# Mutating a minibinder against a Photorhabdus dienelactone hydrolase domain-containing protein

The target is a dienelactone hydrolase domain-containing protein from Photorhabdus.

Target sequence: MKFIFLTDIHGISEHVKIIAQHLGSDVSFISPYEKENEVPNQDMAYEYFHSVSSIDEYTCKVRDALTYIDSPVILVGFSIGATVAWRLSEDTHLPVQNTICIFGSRIRDYLNVKPIKPASLFFSNDEKYFIDKLEPSDKITIELIDCAHSEISKPDCCNIAVELINKALGTRALIFSFPQNNITEHLMNI

Starting minibinder: MDYEKVEELLEELRRVLEEGGSKEAFLEVLDRIYDLGDTAEEVRELDEKVQDVWHEVFPGEPYWAD

The two are predicted to dock like this:
């Protein structure tokens, strides 16, 4: 099973690499940037993204990459990458089997998208205000997660993203019933 | 779309931001604003107006949900 991760504005960070490692699957990364690993620091990522890219440019980059893939893939998008995955979920010419969108707040700009395959949308409670504006579909599953949008991208929260991906695919993650932060400490030590 | 109510709620949103209101207060006003829009086009218009208010109060800063 092949995964393609669409990163947020921080690019191919340690956070998304840890998530990919714990899935135990074939994972490829796409970021909005020409250099697959380059945002100078987190404080400048927003300004940098808007100086060199856009949601439209990122979407075009991903569509072009997917056009050359001839086997089924699962798209997993984080934040702005979730919005890109959402936009591509209606494209009948792409080999996308499932679309997983994690905290894509800009999905509110594309409410008319109609996925052609199963799409799982996970939103923070902070994003509740626009969710009921999405058009109903038997392809769409929406779940509110009790995690702030700003917290999902922290290194401590890699386990949350892994759990959401497995939930969307109907797979069970190996989850230990530990005191708070044991899984996070393990992930951060990798 | 009820543009008079939109302007009332945008003014309330501005006040919440200027007075340092809680995230909960901000989200409550935001929810009421978005309830005024029924179509994707109306929601996009409301979102643009909300972002304009944000950038008037916090010039040069990223919008809170970006």
């Amino acid at each position: 099973m092949k995964f393609i991760f669409l990163t947020d504005i921080h690019g191919i960070s340690e956070h998304v690499k840890i998530i990919a490692q714990h899935l135990g699957s074939d994972v490829s990364f796409i970021s909005p940037y020409e250099k697959e690993n380059e945002v100078p620091n987190q404080d400048m990522a927003y300004e940098y993204f808007h100086s060199v890219s856009s949601i439209d440019e990122y979407t075009c980059k991903v569509r072009d990459a997917l056009t050359y893939i001839d086997s089924p893939v699962i798209l997993v998008g984080f934040s702005i990458g979730a919005t890109v995955a959402w936009r591509l979920s209606e494209d009948t010419h792409l080999p996308v089997q499932n679309t997983i969108c994690i905290f894509g707040s800009r999905i509110r700009d594309y409410l008319n998208v109609k996925p052609i395959k199963p799409a799982s949308l996970f939103f923070s409670n902070d994003e509740k205000y626009f969710i009921d504006k999405l058009e109903p579909s038997d392809k769409i599953t929406i779940e509110l997660i009790d995690c702030a949008h700003s917290e999902i991208s922290k290194p401590d929260c890699c386990n949350i993203a892994v759990e959401l991906i497995n939930k969307a695919l109907g797979t069970r993650a190996l989850i230990f019933s530990f005191p708070q932060n044991n899984i996070t400490e393990h992930l951060m030590n990798i | 779309m009820d543009y008079e109510k939109v302007e009332e709620l945008l003014e309330e949103l501005r006040r919440v931001l200027e007075e340092g209101g809680s995230k909960e207060a901000f989200l409550e006003v935001l929810d009421r604003i978005y309830d005024l829009g029924d179509t994707a086009e109306e929601v996009r218009e409301l979102d643009e107006k909300v972002q304009d208010v944000w950038h008037e109060v916090f010039p040069g800063e990223p919008y809170w949900a970006d």

All structures and effects on binding here are computed predictions, not measurements.

## Step 1: Tryptophan in place of Leu30, aspartate in place of Tyr63

The starting design is our first reference. Its Leu30, in helix 2, packs against target Tyr129, while its loop residue Tyr63 only grazes target Tyr46, Arg106 and Arg108.

The pair is computed to be strongly unfavorable, and no reliable bound arrangement emerges. Either the added bulk or the new charge could be responsible.

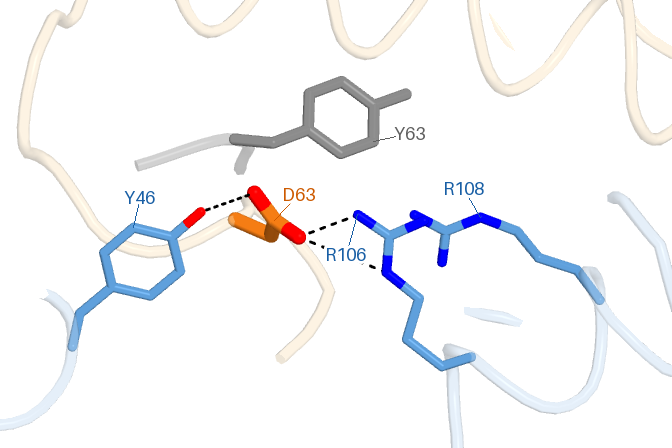
Aspartate in place of Tyr63, with the old side chain gray, the new one orange, and target Tyr46, Arg106 and Arg108 blue. Dashes in these pictures mark polar contacts in a single prediction; some don't hold up in repeat predictions, and the text doesn't count them.

## Step 2: Isoleucine in place of Leu27

Binder Leu27, in helix 2, has only glancing contact with target Asp126 and Tyr129.

The swap is computed to be unfavorable, leaving the binder's placement uncertain. Isoleucine branches closer to the backbone, which may suit the helix less well.

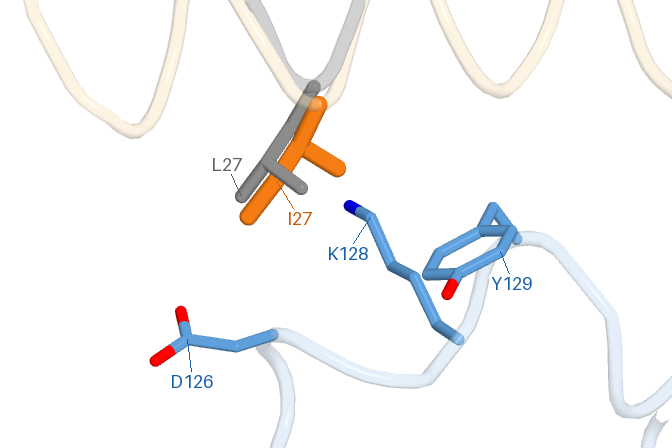
Isoleucine in place of Leu27, near target Asp126, Lys128 and Tyr129.

## Step 3: Tyrosine in place of Leu30

This time the binder leucine resting on target Tyr129 changes alone.

The result is computed to be highly unfavorable, with no trustworthy pose. Together with step 1, this suggests that the spot fits leucine's shape better than an aromatic ring.

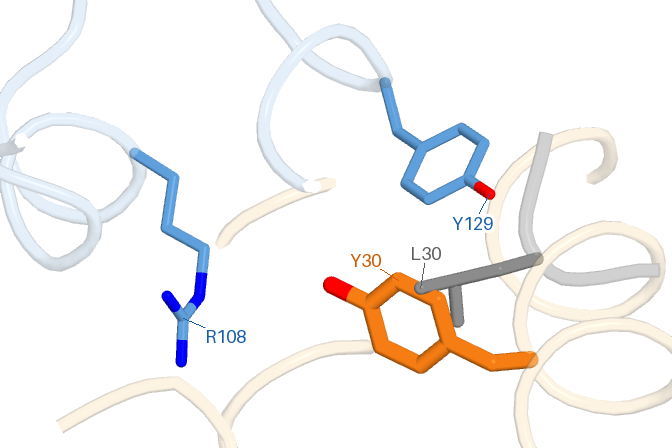
Tyrosine in place of Leu30, with target Arg108 and Tyr129.

## Step 4: Alanine in place of Val43

From helix 3, binder Val43 leans on target Leu111 and Lys133.

Shortening it is computed to be unfavorable, and the docking becomes doubtful. A lone methyl probably covers too little of the leucine and the lysine's hydrocarbon stem.

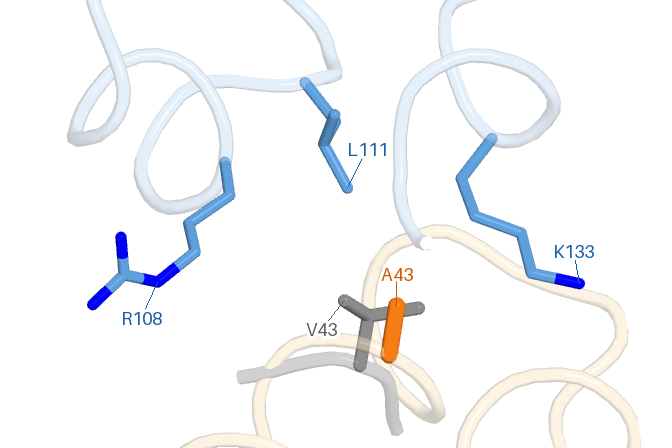
Alanine in place of Val43, beside target Arg108, Leu111 and Lys133.

## Step 5: Tyrosine in place of Val43, phenylalanine in place of Tyr63

Binder Val43 contacts target Leu111 and Lys133, and binder Tyr63 skims target Tyr46, Arg106 and Arg108.

Together the mutations are computed to be favorable, and both enter the reference. Tyr43 keeps valine's partners, and Phe63 settles against target Arg108. Binder Asp35 gains a salt bridge to target Lys133, and binder Trp64 a hydrogen bond to the backbone of target Asp126. Binder Tyr34 now packs on that lysine, although the backbone hydrogen bonds from binder Tyr34 and Gly37 to it disappear, as does binder Lys23's packing on target Asp126. Fuller coverage by the rings may explain the gain, but neither mutation can be credited alone.

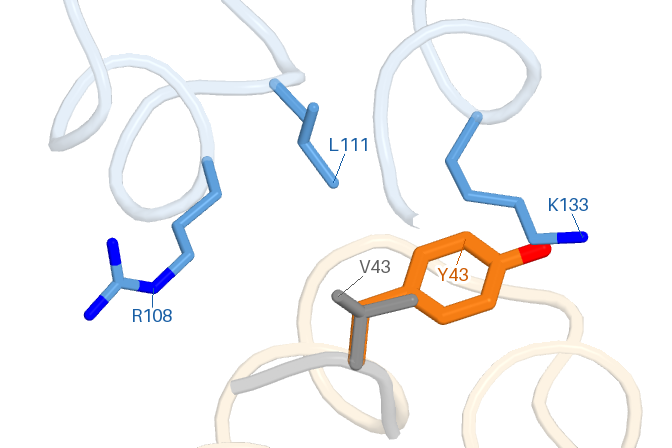
Tyrosine in place of Val43, with target Arg108, Leu111 and Lys133.

## Step 6: Lysine in place of Arg44, phenylalanine in place of Pro62

Binder Arg44, in helix 3, hydrogen-bonds to the backbone of target Asp109. Pro62, in the binder's loop, lies against target Tyr46.

This combination is computed to be very unfavorable and yields no dependable complex. Lysine may miss arginine's hydrogen bond, or the loop may need proline's rigidity.

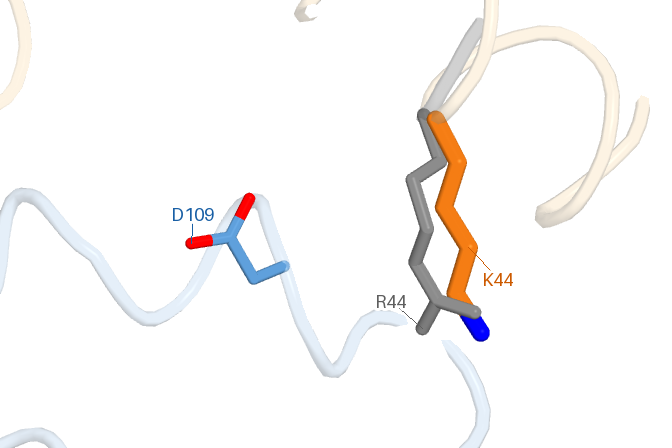
Lysine in place of Arg44, overlaid on the earlier design's pose near target Asp109.

## Step 7: Glutamate in place of Gln51

In the reference, Gln51 of helix 3 just brushes target Arg106 and Arg108.

Adding the charge is computed to be unfavorable. Yet Glu51 forms salt bridges with both arginines, while binder Tyr34 stops packing on target Lys133. These contacts do not readily explain the outcome, and show that an added ion pair need not improve a prediction.

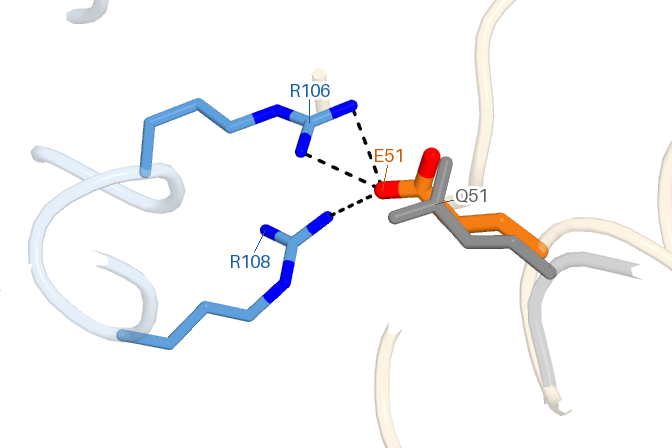
Glutamate in place of Gln51, with target Arg106 and Arg108.

## Step 8: Asparagine in place of Lys23

Binder Lys23, in helix 2, makes a salt bridge with target Asp126.

The mutation is computed to be sharply unfavorable, and the model cannot place the binder with confidence. Short, neutral asparagine cannot supply that ion pair, which is the likely cause.

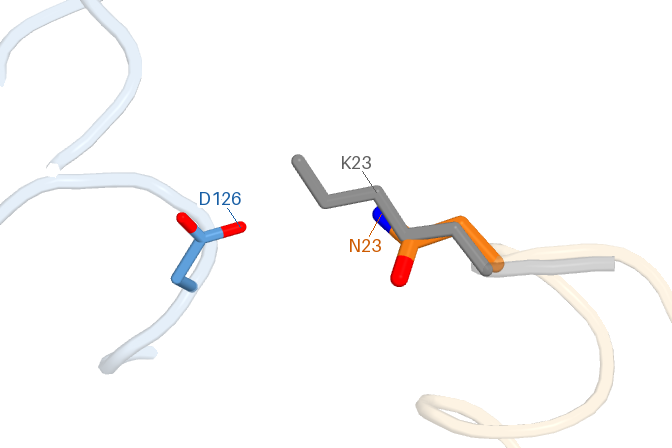
Asparagine in place of Lys23, superimposed on the earlier design's pose beside target Asp126.

## Step 9: Leucine in place of Ala65

Near the end of the binder's loop, Ala65 sits against target His149.

Enlarging it is computed to be strongly unfavorable, with no convincing binding mode. There is probably too little room here for leucine.

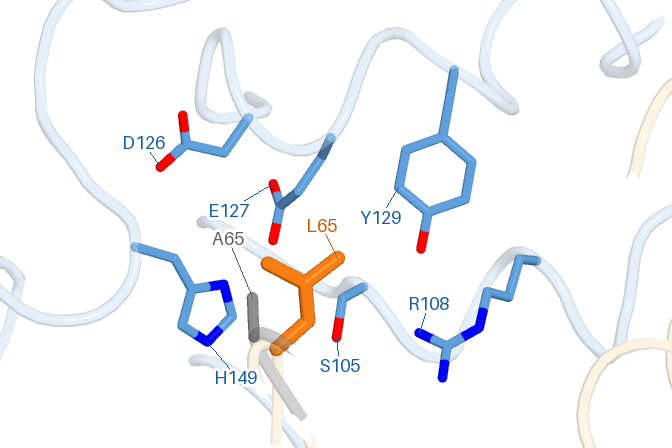
Leucine in place of Ala65, among target Ser105, Arg108, Asp126, Glu127, Tyr129 and His149.

## Step 10: Tryptophan in place of Tyr34, tyrosine in place of Gln51

Binder Tyr34, in helix 2, packs against target Tyr129, Phe130 and Lys133. Binder Gln51 lightly touches target Arg106 and Arg108.

The pair is computed to be roughly neutral, so the reference stands. Trp34 adds target Arg108 to its partners, Tyr51 hydrogen-bonds to target Arg106, and the binder's Ala65 backbone bonds to target Ser105. Meanwhile, binder Arg44 and Trp64 lose their hydrogen bonds to the target backbone. The gains and losses may simply cancel.

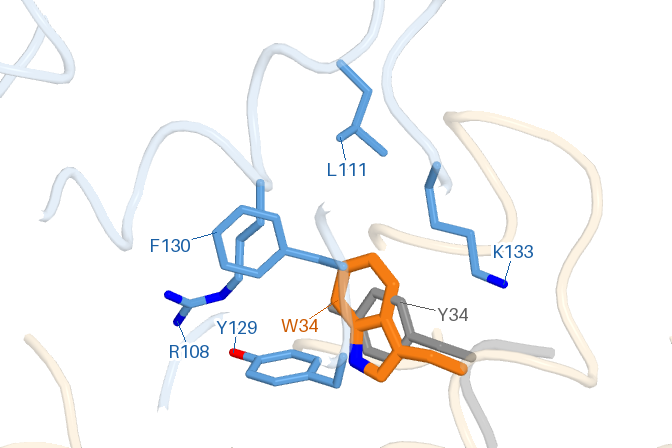
Tryptophan in place of Tyr34, with target Arg108, Leu111, Tyr129, Phe130 and Lys133.

## Step 11: Isoleucine in place of Leu30, glutamine in place of Asp35

Binder Leu30 rests on target Tyr129. Further along helix 2, Asp35 pairs with target Lys133 but lies near the like charge of target Asp132.

These mutations are computed to be very unfavorable, and the pose is unreliable. Glutamine would remove the salt bridge along with the repulsion, and isoleucine may fit poorly where leucine sits. The step cannot separate the two effects.

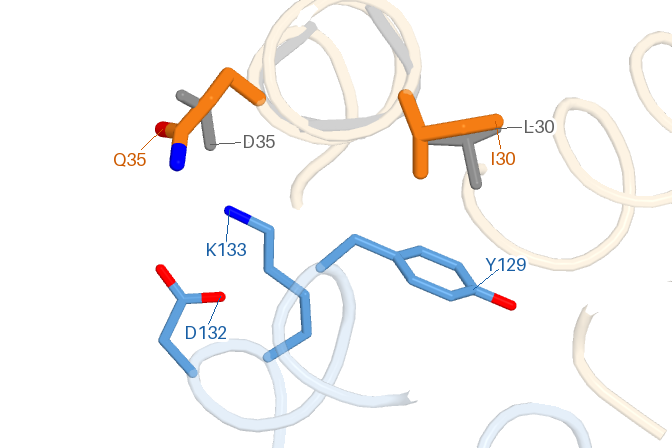
Glutamine in place of Asp35 and isoleucine in place of Leu30, laid over the earlier design's pose with target Tyr129, Asp132 and Lys133.

## Step 12: Serine in place of Asp47

Binder Asp47, in helix 3, packs and forms a salt bridge with target Arg108, close to the negative target Asp109.

Serine is computed to be favorable and joins the reference. It hydrogen-bonds to both target residues, and binder Gln51 picks up a hydrogen bond to Arg108. A neutral hydroxyl can donate and accept, so it likely suits these adjacent opposite charges better than an acid that repels one of them.

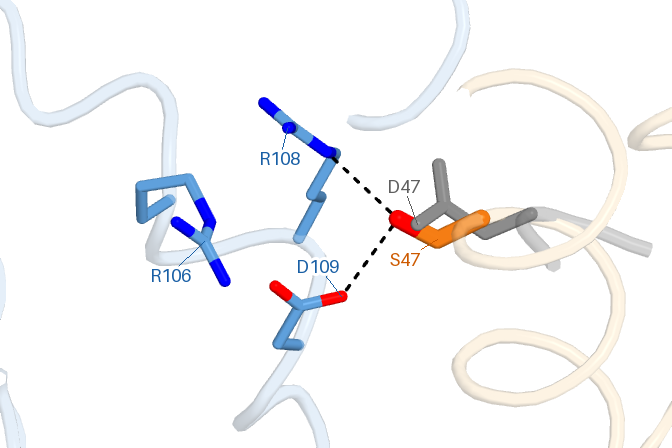
Serine in place of Asp47, with target Arg106, Arg108 and Asp109.

## Step 13: Aspartate in place of Trp64

The binder's loop residue Trp64 packs on target Asp126 and hydrogen-bonds to its backbone.

The change is computed to be highly unfavorable, leaving no credible docking. Aspartate lacks the ring's surface and its NH donor, and could also repel Asp126.

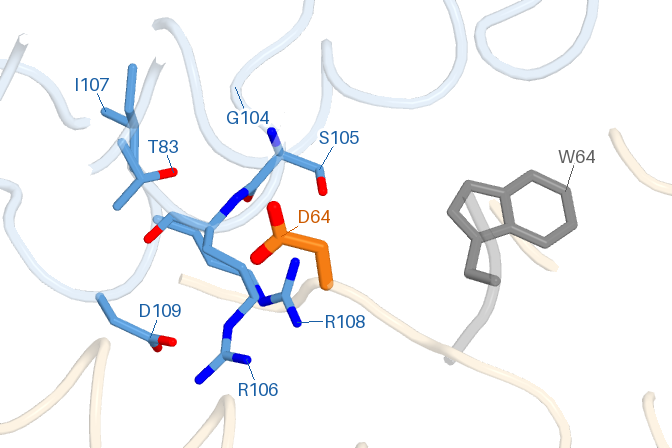
Aspartate in place of Trp64, overlaid on the earlier design's pose with target Thr83, Gly104, Ser105, Arg106, Ile107, Arg108 and Asp109.

## Step 14: Phenylalanine in place of Tyr34

Binder Tyr34 lies against target Tyr129, Phe130 and Lys133.

Removing its hydroxyl is computed to be favorable, and Phe34 is carried forward. The ring keeps its aromatic partners but leaves Lys133, while binder Ser47 now also packs on target Arg108. This patch seems to reward a plain hydrophobic ring, perhaps because a hydroxyl is costly to shield from water.

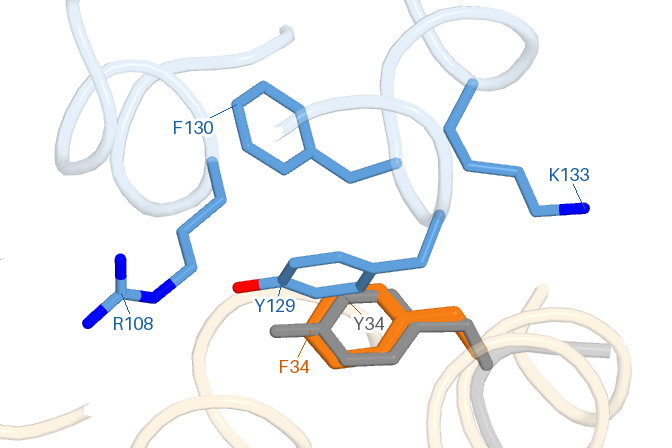
Phenylalanine in place of Tyr34, with target Arg108, Tyr129, Phe130 and Lys133.

## Step 15: Asparagine in place of Phe58

Phe58, in the binder's loop, has no consistent contact with the target.

Replacing it is computed to be strongly unfavorable. Asn58 makes no lasting contact either, but the binder shifts. Its Trp64 loses the hydrogen bond to target Asp126, and its Ala65 loses both packing and a backbone hydrogen bond with target His149. Phe58 may support the loop from within the binder.

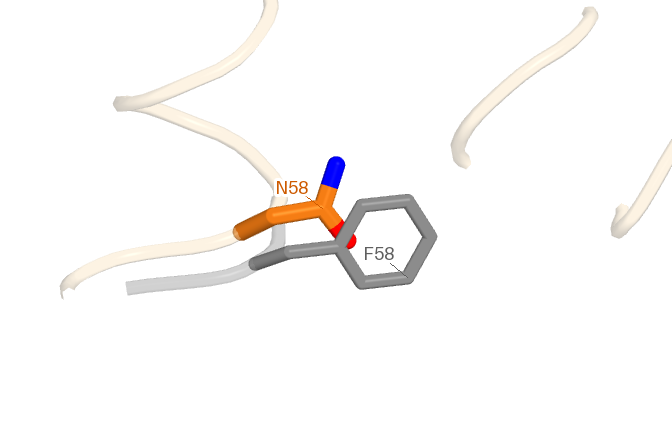
Asparagine in place of Phe58, with no target residue close enough to draw.

## Step 16: Tyrosine in place of Trp54

Binder Trp54, in helix 3, makes no persistent target contact.

The smaller ring is computed to be unfavorable. Tyr54 also stays off the target. Binder His55 gains packing on target Tyr46, but binder Trp64 loses its hydrogen bond to target Asp126, and binder Asp66 its packing and salt bridge with target Arg106. Tryptophan plausibly helps position the loop.

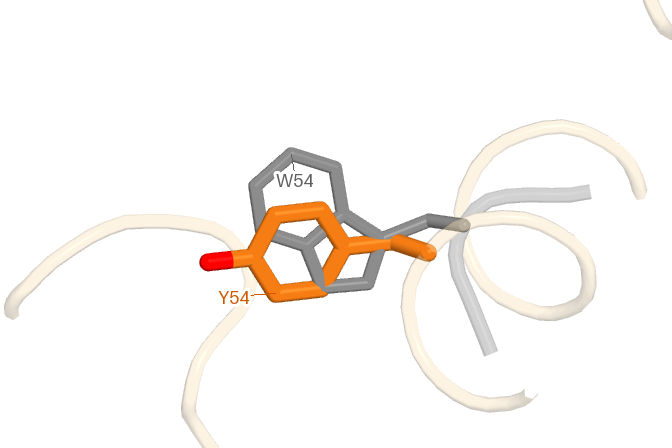
Tyrosine in place of Trp54, too far from the target for any of its residues to appear.

## The resulting design

The best design is the reference from step 14, carrying Phe34, Tyr43, Ser47 and Phe63. It is computed to be far more favorable than the start, with a confidently predicted interface.

Its sequence: MDYEKVEELLEELRRVLEEGGSKEAFLEVLDRIFDLGDTAEEYRELSEKVQDVWHEVFPGEPFWAD

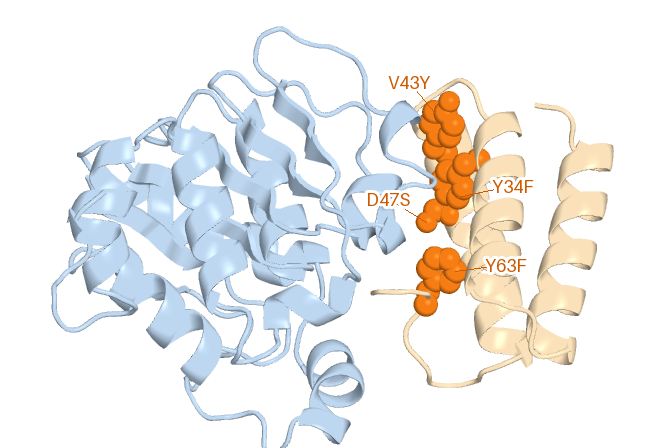
The whole final complex, with the target pale blue, the binder pale orange, and side chains that differ from the start as orange spheres.

## What the predictions favor for this target

On helix 2, the predictions favor binder Leu30 and Phe34 over the target's Tyr129/Phe130 patch, and a positive Lys23 opposite target Asp126. On helix 3, they favor a sizeable side chain at position 43 against target Leu111 and Lys133, and a small, neutral hydrogen bonder at 47 facing target Arg108 and Asp109. Tyr43's benefit is seen only together with Phe63, which packs on Arg108.

In the binder's loop, they favor Trp64 against target Asp126 and a small Ala65 against target His149, apparently supported by Trp54 and Phe58. Binder Asp35, Arg44 and Pro62 are reasonable to keep, though they are changed only in pairs.

The predictions discourage replacing binder Leu27 or Leu30, shrinking position 43, enlarging 65, and placing acids at 47, 51 or 64. Even beside the target's arginines, neutral side chains fare better at 47 and 51 than those that form salt bridges.